# An antibody Fv against a fungal cytochrome b5

The surface covered by the binder centred on a loop rich in proline and glycine, together with parts of the neighbouring helices. The target was cytochrome b5 from Polyporales, possibly a single domain of it.

Target sequence: MSKKWSLQQVAQHNTASSCWIIIENKVYDVTEFLPIHPGGVRLLLNFAGRDATAAFKPFHSSRALTDSLPPEKCLGEVDYVSAKALKKSRKSPRLRKLKDVPVTNVTPPSDDV

Starting antibody Fv: VH: QVQLVQSGAEVKKPGSSVKVSCKASGYTFTKNSSHWVRQAPGQGLEWIGYIFPSWGDTEYNQKFKDKATITADESTNTAYMELSSLRSEDTAVYYCARQTSEGFYWGQGTLVTVSS VL: DIQMTQSPSTLSASVGDRVTITCSASSSLVWAHWYQQKPGKAPKLLIYTTDKLQSGVPARFSGSGSGTEFTLTISSLQPDDFATYYCHQNDGNPWTFGQGTKVEVK

Co-folded model of the target and the binder:
């Protein structure tokens, strides 16, 4: 893979209409897979814009999802230099933001989830 | 075009079991989840569970986890559902479905009638 | 479990009527999907991901909504549209369907 992405660039793709996840340092566009994810849309969407490596290993082989996607949905790799700089300057923003801030075309934060 | 063809109707006695099949025809079996849904006479739709063979995943609606066993044979492009310890309330049409990015494609349904 | 409650349960309508069916979920959903079912036949997908028409579905069908409230609309009812309609969620296990709305001849 020739292209590299910062964590901030990946984090911008955190909705049902544009959903990227990171698995083992690679960036995947899973937007079109969301409605057909067999474990349900919410499980996969919870990792939108974030690293899902640790969550995926207990349920699947590390290659199960990536083997189910067309090759063009692998967009490249994470840029660790920018990722390290972004992490150092920010708290765990994605999990808190998903709970506290409505996502534009996804379920807003709700007490009954 | 992918078509889902299910096995024929079954009449069973209480306490027995039944195995319903669902074969994809027209094309090679693809890496998609296979779902089972039932519909009792005059009632709505209930999701039973799915199998995703290439992922090694099987998940069940908790209501059916002790009733249904879902399996697949990738070499024949066929999904199976076995229902055990049949009772009269298990009388229903059982559908298989394949989930794609554009929705479910459904089999024709298999009527299972459980009567003494 | 996410409960899906449709309204109305039964609807009497005439050809040409505008028909609206609503679906209320017990918690917020990413999407709802809509199916049409005629007696003796498997369900047929109409609307997926809330507002996208399945290929081959007439443009008189439309879907809308977000959060917990979703709507299926038929802009001008046709004879082929007398059927039962179900909403559906696949946010997580178990997937659930609404109880159905039967649209019948007035």
């Amino acid at each position: 893979m020739s292209k590299k992405w910062s964590l901030q660039q990946v984090a911008q793709h955190n909705t049902a209409s544009s959903c990227w996840i990171i698995i083992e340092n690679k960036v995947y566009d899973v937007t079109e897979f969301l409605p057909i994810h067999p474990g349900g849309v919410r499980l996969l969407l919870n990792f939108a814009g974030r690293d899902a490596t640790a969550a995926f290993k207990p349920f699947h082989s590390s290659r199960a999802l990536t083997d189910s996607l067309p090759p063009e949905k692998c967009l490249g790799e994470v840029d660790y230099v920018s990722a390290k700089a972004l992490k150092k300057s920010r708290k765990s923003p994605r999990l808190r933001k998903l709970k506290d801030v409505p996502v534009t075309n996804v379920t807003p934060p709700s007490d009954d989830v | 075009q992918v078509q889902l063809v299910q096995s024929g109707a079954e009449v069973k006695k209480p306490g027995s079991s039944v195995k319903v099949s669902c074969k994809a025809s027209g094309y090679t079996f693809t890496k998609n989840s296979s779902h089972w849904v039932r519909q009792a006479p005059g009632q709505g739709l209930e999701w039973i569970g799915y199998i995703f063979p290439s992922w090694g995943d099987t998940e069940y609606n908790q209501k059916f986890k002790d009733k249904a066993t879902i399996t697949a044979d990738e070499s024949t492009n066929t999904a199976y559902m076995e229902l055990s310890s049949l009772r009269s309330e298990d009388t229903a049409v059982y559908y298989c479905a394949r989930q794609t990015s554009e929705g479910f494609y459904w089999g024709q349904g298999t009527l299972v009638t459980v009567s003494s | 479990d996410i409960q899906m409650t449709q309204s109305p349960s039964t609807l009497s309508a005439s050809v040409g009527d505008r028909v609206t069916i609503t679906c209320s979920a017990s918690s917020s959903l990413v999407w709802a999907h809509w199916y049409q079912q005629k007696p003796g036949k498997a369900p047929k997908l109409l609307i997926y991901t809330t507002d996208k028409l399945q290929s081959g579905v007439p443009a008189r069908f439309s879907g809308s909504g977000s959060g917990t409230e979703f709507t299926l609309t038929i802009s001008s009812l046709q004879p082929d549209d007398f059927a039962t309609y179900y909403c559906h969620q696949n946010d997580g296990n178990p997937w659930t369907f609404g109880q159905g709305t039967k649209v019948e001849v007035k």

All structures and effects on binding described here were predicted by computation, not measured. H: and L: mark the binder's heavy and light chains, and residues without a prefix belong to the target. Numbering is sequential along each chain. Each candidate was built on, and compared with, the best design so far, called the working design.

## CDR-H2 and the light-chain loops

The first candidate carried H:Asp57Ser, at a CDR-H2 aspartate that had hydrogen-bonded to His60. Binding-wise, the variant was predicted to be improved, and it became the working design. The serine made no lasting target contact. The hydrogen bond was evidently dispensable, and perhaps had not repaid the cost of drawing a carboxylate out of water.

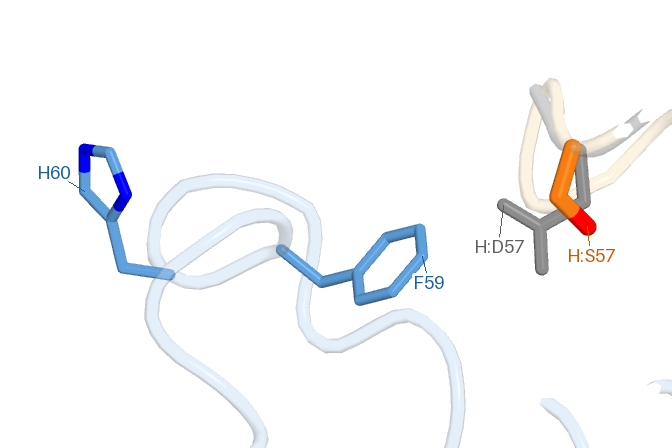
H:Asp57Ser near Phe59 and His60, with the old side chain in gray, the new one in orange and target residues in blue. Throughout, dashed lines are the polar contacts of just the one model drawn; the text follows the consensus of the predictions, so the two can differ.

L:Asp91Arg replaced a CDR-L3 aspartate that had formed backbone hydrogen bonds with Val41 and Arg42, and had lain against Arg42 in a salt bridge. Relative to the working design, the swap made the modelled interaction far weaker, and it was dropped. No reliable binding arrangement emerged, probably because the new positive charge faced that of Arg42.

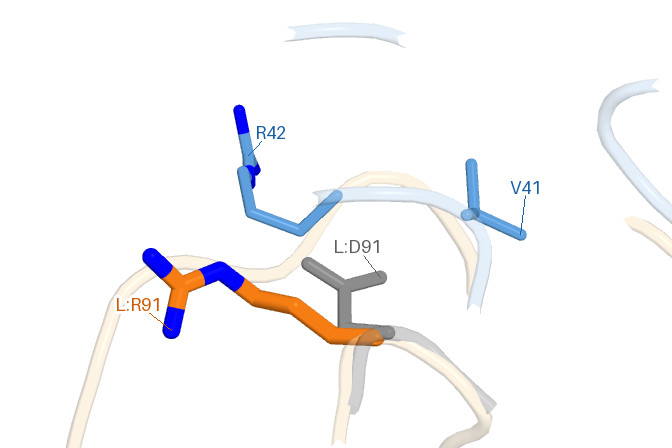
L:Asp91Arg with Val41 and Arg42, the variant overlaid on the earlier pose.

The next candidate paired L:Leu29Val with L:Trp95Phe. The CDR-L1 leucine had only grazed Arg42, while the CDR-L3 tryptophan had rested on Pro38 and Gly40. Our calculations indicated that the pair favored complex formation, and both swaps were kept.

L:Val29 still grazed Arg42, and L:Phe95 lay over Gly39 and Gly40. H:Ser33 gained contact with Pro38, while H:Tyr50 reached Gly39 but lost a hydrogen bond to the Pro38 backbone. A smaller ring may have let the target loop settle closer, though neither swap was tested alone.

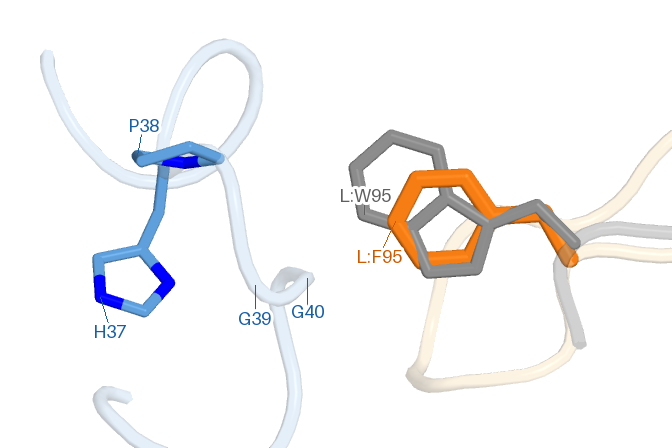
L:Trp95Phe beside His37, Pro38, Gly39 and Gly40.

## CDR-H1 and CDR-H3

H:Thr30Ala changed a CDR-H1 threonine that had no regular contact with the target. Computationally, this binder bound comparably to the working design, which was retained. The alanine also stayed clear of the target, consistent with a position outside the interface.

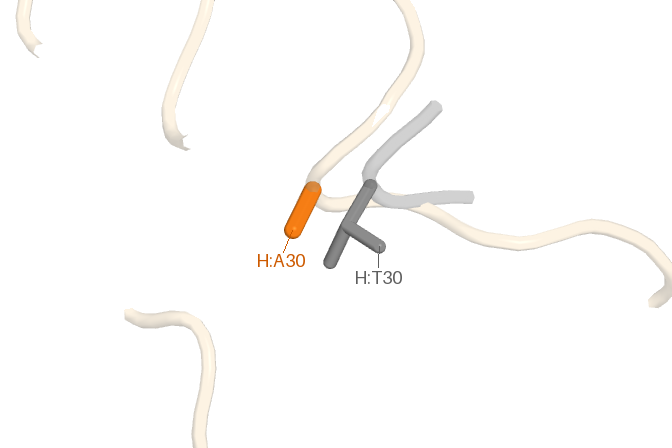
H:Thr30Ala, with no target residue close enough to be drawn.

H:Ser101Lys lengthened a CDR-H3 side chain that had brushed Pro35 and Ile36. The swap was predicted to preserve affinity and was not adopted. The lysine lay along Glu32, Pro35 and Ile36 and formed a salt bridge with Glu32, while H:Ser33 lost its packing on Pro38. The charge pair may have gained little over leaving both groups in water.

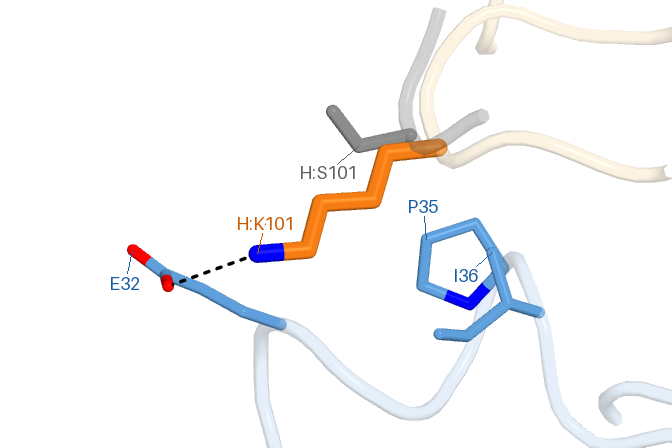
H:Ser101Lys with Glu32, Pro35 and Ile36.

## Around Arg42 and Pro38

L:Asp91Phe returned to the aspartate paired with Arg42. The computed effect on binding was essentially null, so the working design stood. The phenylalanine gave up the salt bridge, kept the backbone hydrogen bonds and packed against Val41 and Arg42.

Elsewhere, L:Thr49 gained contact with Pro35, H:Gln99 lost its hydrogen bond to the Pro35 backbone, and L:Val30 left Val41 and Leu45. The new packing seemed roughly to balance the losses.

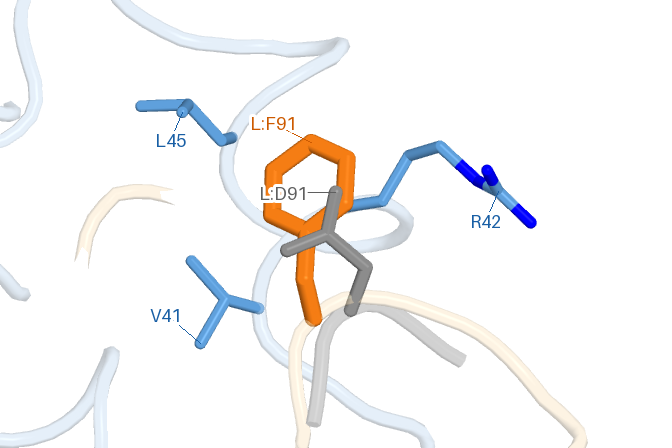
L:Asp91Phe with Val41, Arg42 and Leu45.

Another candidate combined L:Asp91Phe, again replacing the partner of Arg42, with H:Phe52Leu, at a CDR-H2 ring that had leaned on Pro38. In predicted binding, the variant was about unchanged, and it was set aside. L:Phe91 made the same contacts as before, and the leucine still covered Pro38, suggesting that position 52 did not need an aromatic ring.

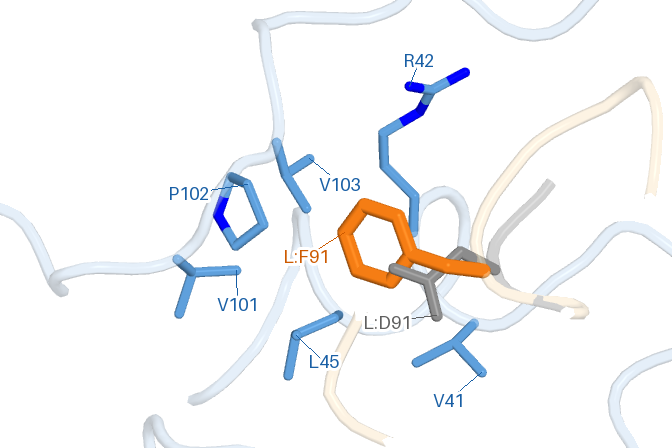
L:Asp91Phe with Val41, Arg42, Leu45 and Val101 to Val103, the old binder overlaid on the new pose.

H:Phe52Leu and L:Asp91Phe, at the positions facing Pro38 and Arg42, were then joined by L:Gln54Ala and L:Gly92Ala. The CDR-L2 glutamine had made no sustained target contact, and the CDR-L3 glycine had skimmed Gly39 and Gly40. These swaps made the modelled interaction stronger than the working design's, and all four were carried forward.

H:Leu52 and L:Phe91 packed as in the previous candidate, L:Ala54 stayed off the target, and L:Ala92 just reached Arg42. Since the first two swaps had been neutral together, one or both alanines probably mattered, but the contacts did not explain the gain. Alanine at 92 might have stiffened CDR-L3.

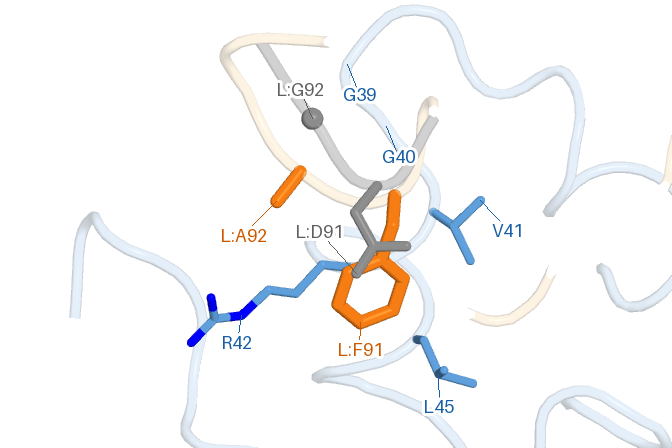
L:Asp91Phe and L:Gly92Ala with Gly39, Gly40, Val41, Arg42 and Leu45.

## The heavy chain facing Pro38

H:Leu52Asn and H:Gly56Leu altered the leucine on Pro38 and a CDR-H2 glycine that lay clear of the target. The calculations indicated that the pair disfavored complex formation, and it was rejected.

The binder shifted, leaving the asparagine only faintly touching Asp112 and the new leucine without a steady partner. H:Trp55 lost Phe33, His37 and Pro38 and picked up Arg63. Either a polar group at 52 or the loss of a flexible glycine at 56 could have been responsible.

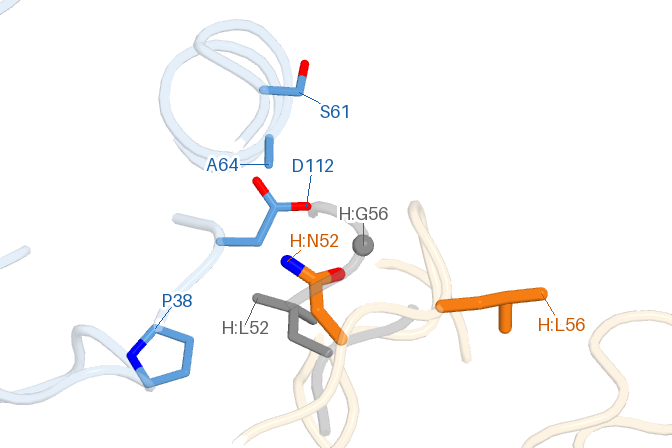
H:Leu52Asn and H:Gly56Leu with Pro38, Ser61, Ala64 and Asp112.

H:Tyr50His and H:Leu52Met changed CDR-H2 residues that had both sat against Pro38. In the computation, this binder bound about as well as the working design, and it was not taken further. The pose moved, but both new side chains stayed on Pro38 and H:Ser33 joined them. A ring at 50 and a nonpolar chain at 52 apparently still suited the proline.

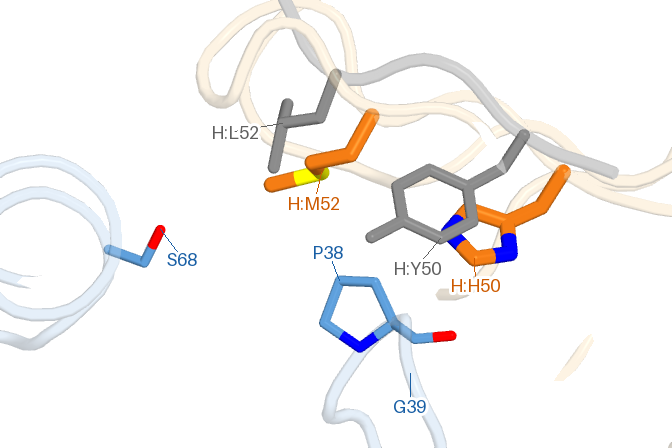
H:Tyr50His and H:Leu52Met with Pro38, Gly39 and Ser68.

H:Ser33Asn enlarged a CDR-H1 serine at the edge of Pro38. It was predicted to reduce affinity and was discarded. The asparagine pressed on Pro38, while H:Trp55 lost contact with Leu65. The larger polar group may have crowded the proline and disturbed the tryptophan's fit.

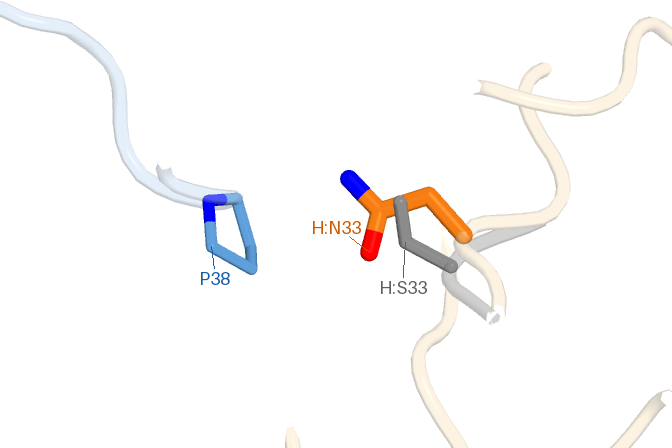
H:Ser33Asn next to Pro38.

## CDR-L3 and CDR-L2

L:Phe95Asp replaced the ring lying across Gly39 and Gly40. Its computed effect on binding was strongly unfavorable, and the phenylalanine stayed. The complex could not be modelled with confidence. Glycines expose their backbone to a flat ring, whereas aspartate probably removed that cover and put a charge in a sheltered spot.

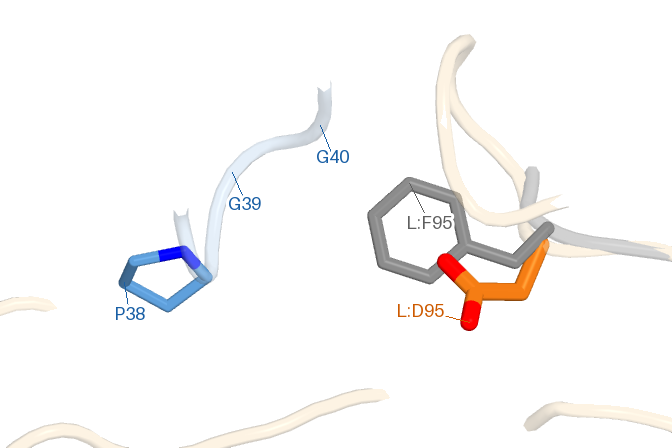
L:Phe95Asp with Pro38, Gly39 and Gly40, the variant overlaid on the earlier pose.

L:Phe91Tyr added a hydroxyl to the ring against Val41 and Arg42. Binding-wise, the variant was predicted to be unchanged, and it was not kept. The tyrosine reproduced the packing and backbone hydrogen bonds, and its hydroxyl appeared to add nothing.

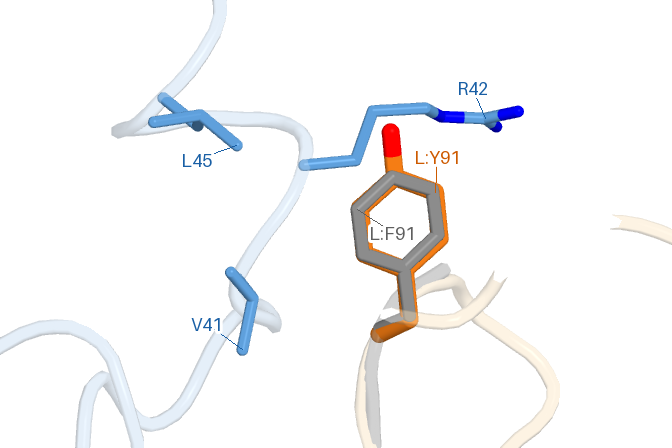
L:Phe91Tyr with Val41, Arg42 and Leu45.

L:Thr49Ile changed a CDR-L2 threonine resting on Pro35. The modelled interaction became neither stronger nor weaker, so the threonine remained. Isoleucine met the same proline, suggesting that either branched side chain sufficed.

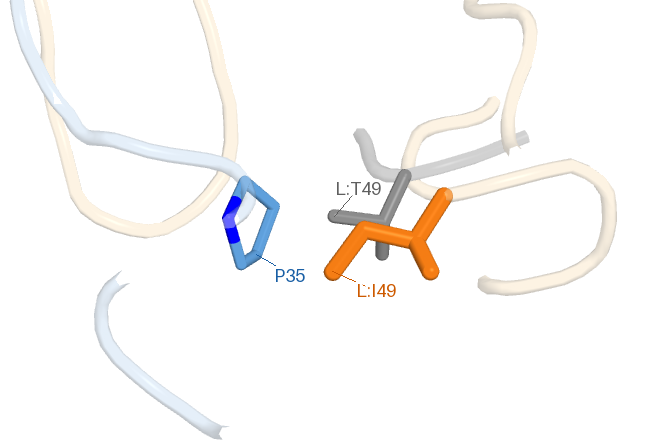
L:Thr49Ile beside Pro35.

## CDR-H2 together with the light chain

One candidate combined H:Trp55Glu, L:Val30Lys, L:Thr49Ile and L:Ala92Ser. The tryptophan had packed against Phe33, His37, Pro38, Ala64, Leu65 and Ser68, hydrogen-bonding to Ser68 and the Ala64 backbone. L:Val30 had touched Ala16, L:Thr49 had touched Pro35, and L:Ala92 had grazed Arg42.

Our calculations indicated that the set strongly disfavored complex formation, and it was dropped. No dependable pose was found. Putting a charge in the tryptophan's largely nonpolar niche was a plausible cause, but only L:Thr49Ile had been tested alone, and it had been neutral.

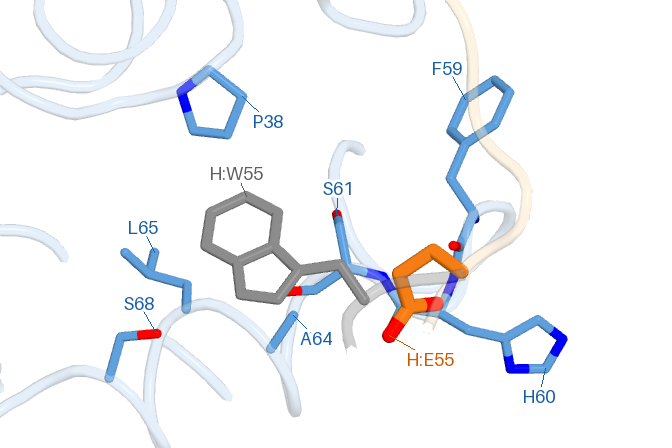
H:Trp55Glu with Pro38, Phe59, His60, Ser61, Ala64, Leu65 and Ser68.

H:Trp55Arg, in that same niche, came with L:Asn90Ser, L:Phe91Asp and L:Phe95Ile. L:Asn90 had hydrogen-bonded to the backbones of Pro35 and Val41, L:Phe91 had lain against Val41 and Arg42, and L:Phe95 had covered Gly39 and Gly40. Computationally, this binder compared very unfavorably with the working design and was rejected.

In a shifted pose, the arginine touched Ala64 and formed a salt bridge with Asp67. L:Ser90 kept only the Val41 bond, L:Asp91 restored the Arg42 salt bridge, and L:Ile95 had no steady contact. The salt bridges apparently could not offset the lost packing and hydrogen bonds, though no single swap could be blamed.

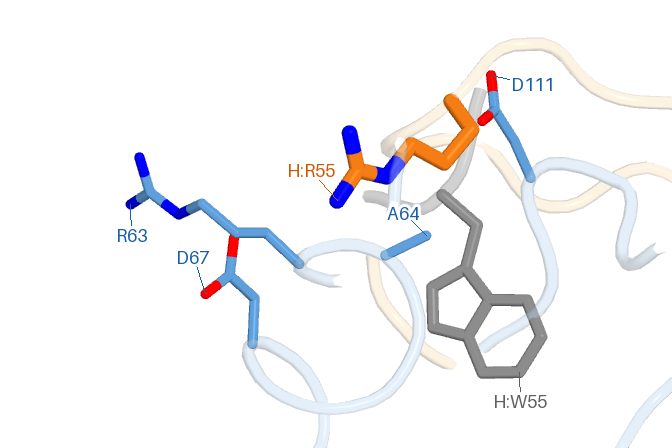
H:Trp55Arg with Arg63, Ala64, Asp67 and Asp111, the old binder overlaid on the new pose.

## The interface as a whole

The best design overall carried H:Phe52Leu, H:Asp57Ser, L:Leu29Val, L:Gln54Ala, L:Asp91Phe, L:Gly92Ala and L:Trp95Phe. It was predicted to bind far better than the start, with a confidently modelled interface.

Final sequence: VH: QVQLVQSGAEVKKPGSSVKVSCKASGYTFTKNSSHWVRQAPGQGLEWIGYILPSWGSTEYNQKFKDKATITADESTNTAYMELSSLRSEDTAVYYCARQTSEGFYWGQGTLVTVSS VL: DIQMTQSPSTLSASVGDRVTITCSASSSVVWAHWYQQKPGKAPKLLIYTTDKLASGVPARFSGSGSGTEFTLTISSLQPDDFATYYCHQNFANPFTFGQGTKVEVK

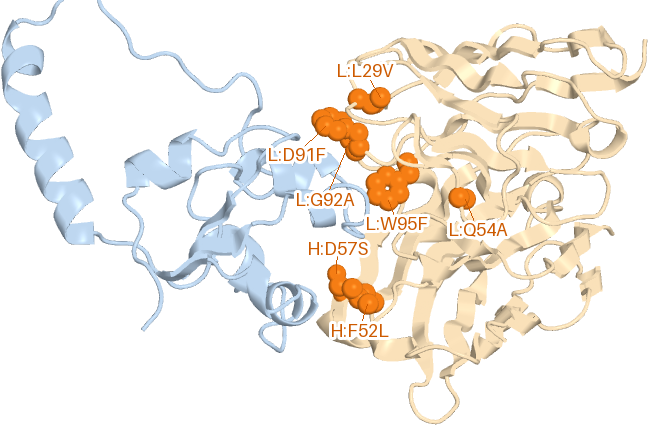
The final complex, with the target in pale blue, the binder in pale orange and side chains that differ from the start as orange spheres.

The predictions favored a binder that enclosed the target from Pro35 to Arg42 with rings, nonpolar side chains and backbone hydrogen bonds. They favored phenylalanine at L:95 over the glycines, a ring at H:50 and a nonpolar residue at H:52 against Pro38, and small serines at H:33 and H:57. H:Trp55 bridged the loop and the helix around Ala64, although it was only ever replaced alongside other swaps. L:Trp31, never varied, covered Ala16, Leu34, Pro35 and Val41.

L:Asn90 and the L:91 backbone supplied hydrogen bonds to the target's backbone, with aspartate, phenylalanine or tyrosine all acceptable at L:91. Salt bridges brought no clear predicted advantage. The changes to avoid were a positive charge facing Arg42, an acidic residue over the glycines, a larger polar group at H:33 and, less certainly, a polar residue at H:52 or a charge in place of H:Trp55.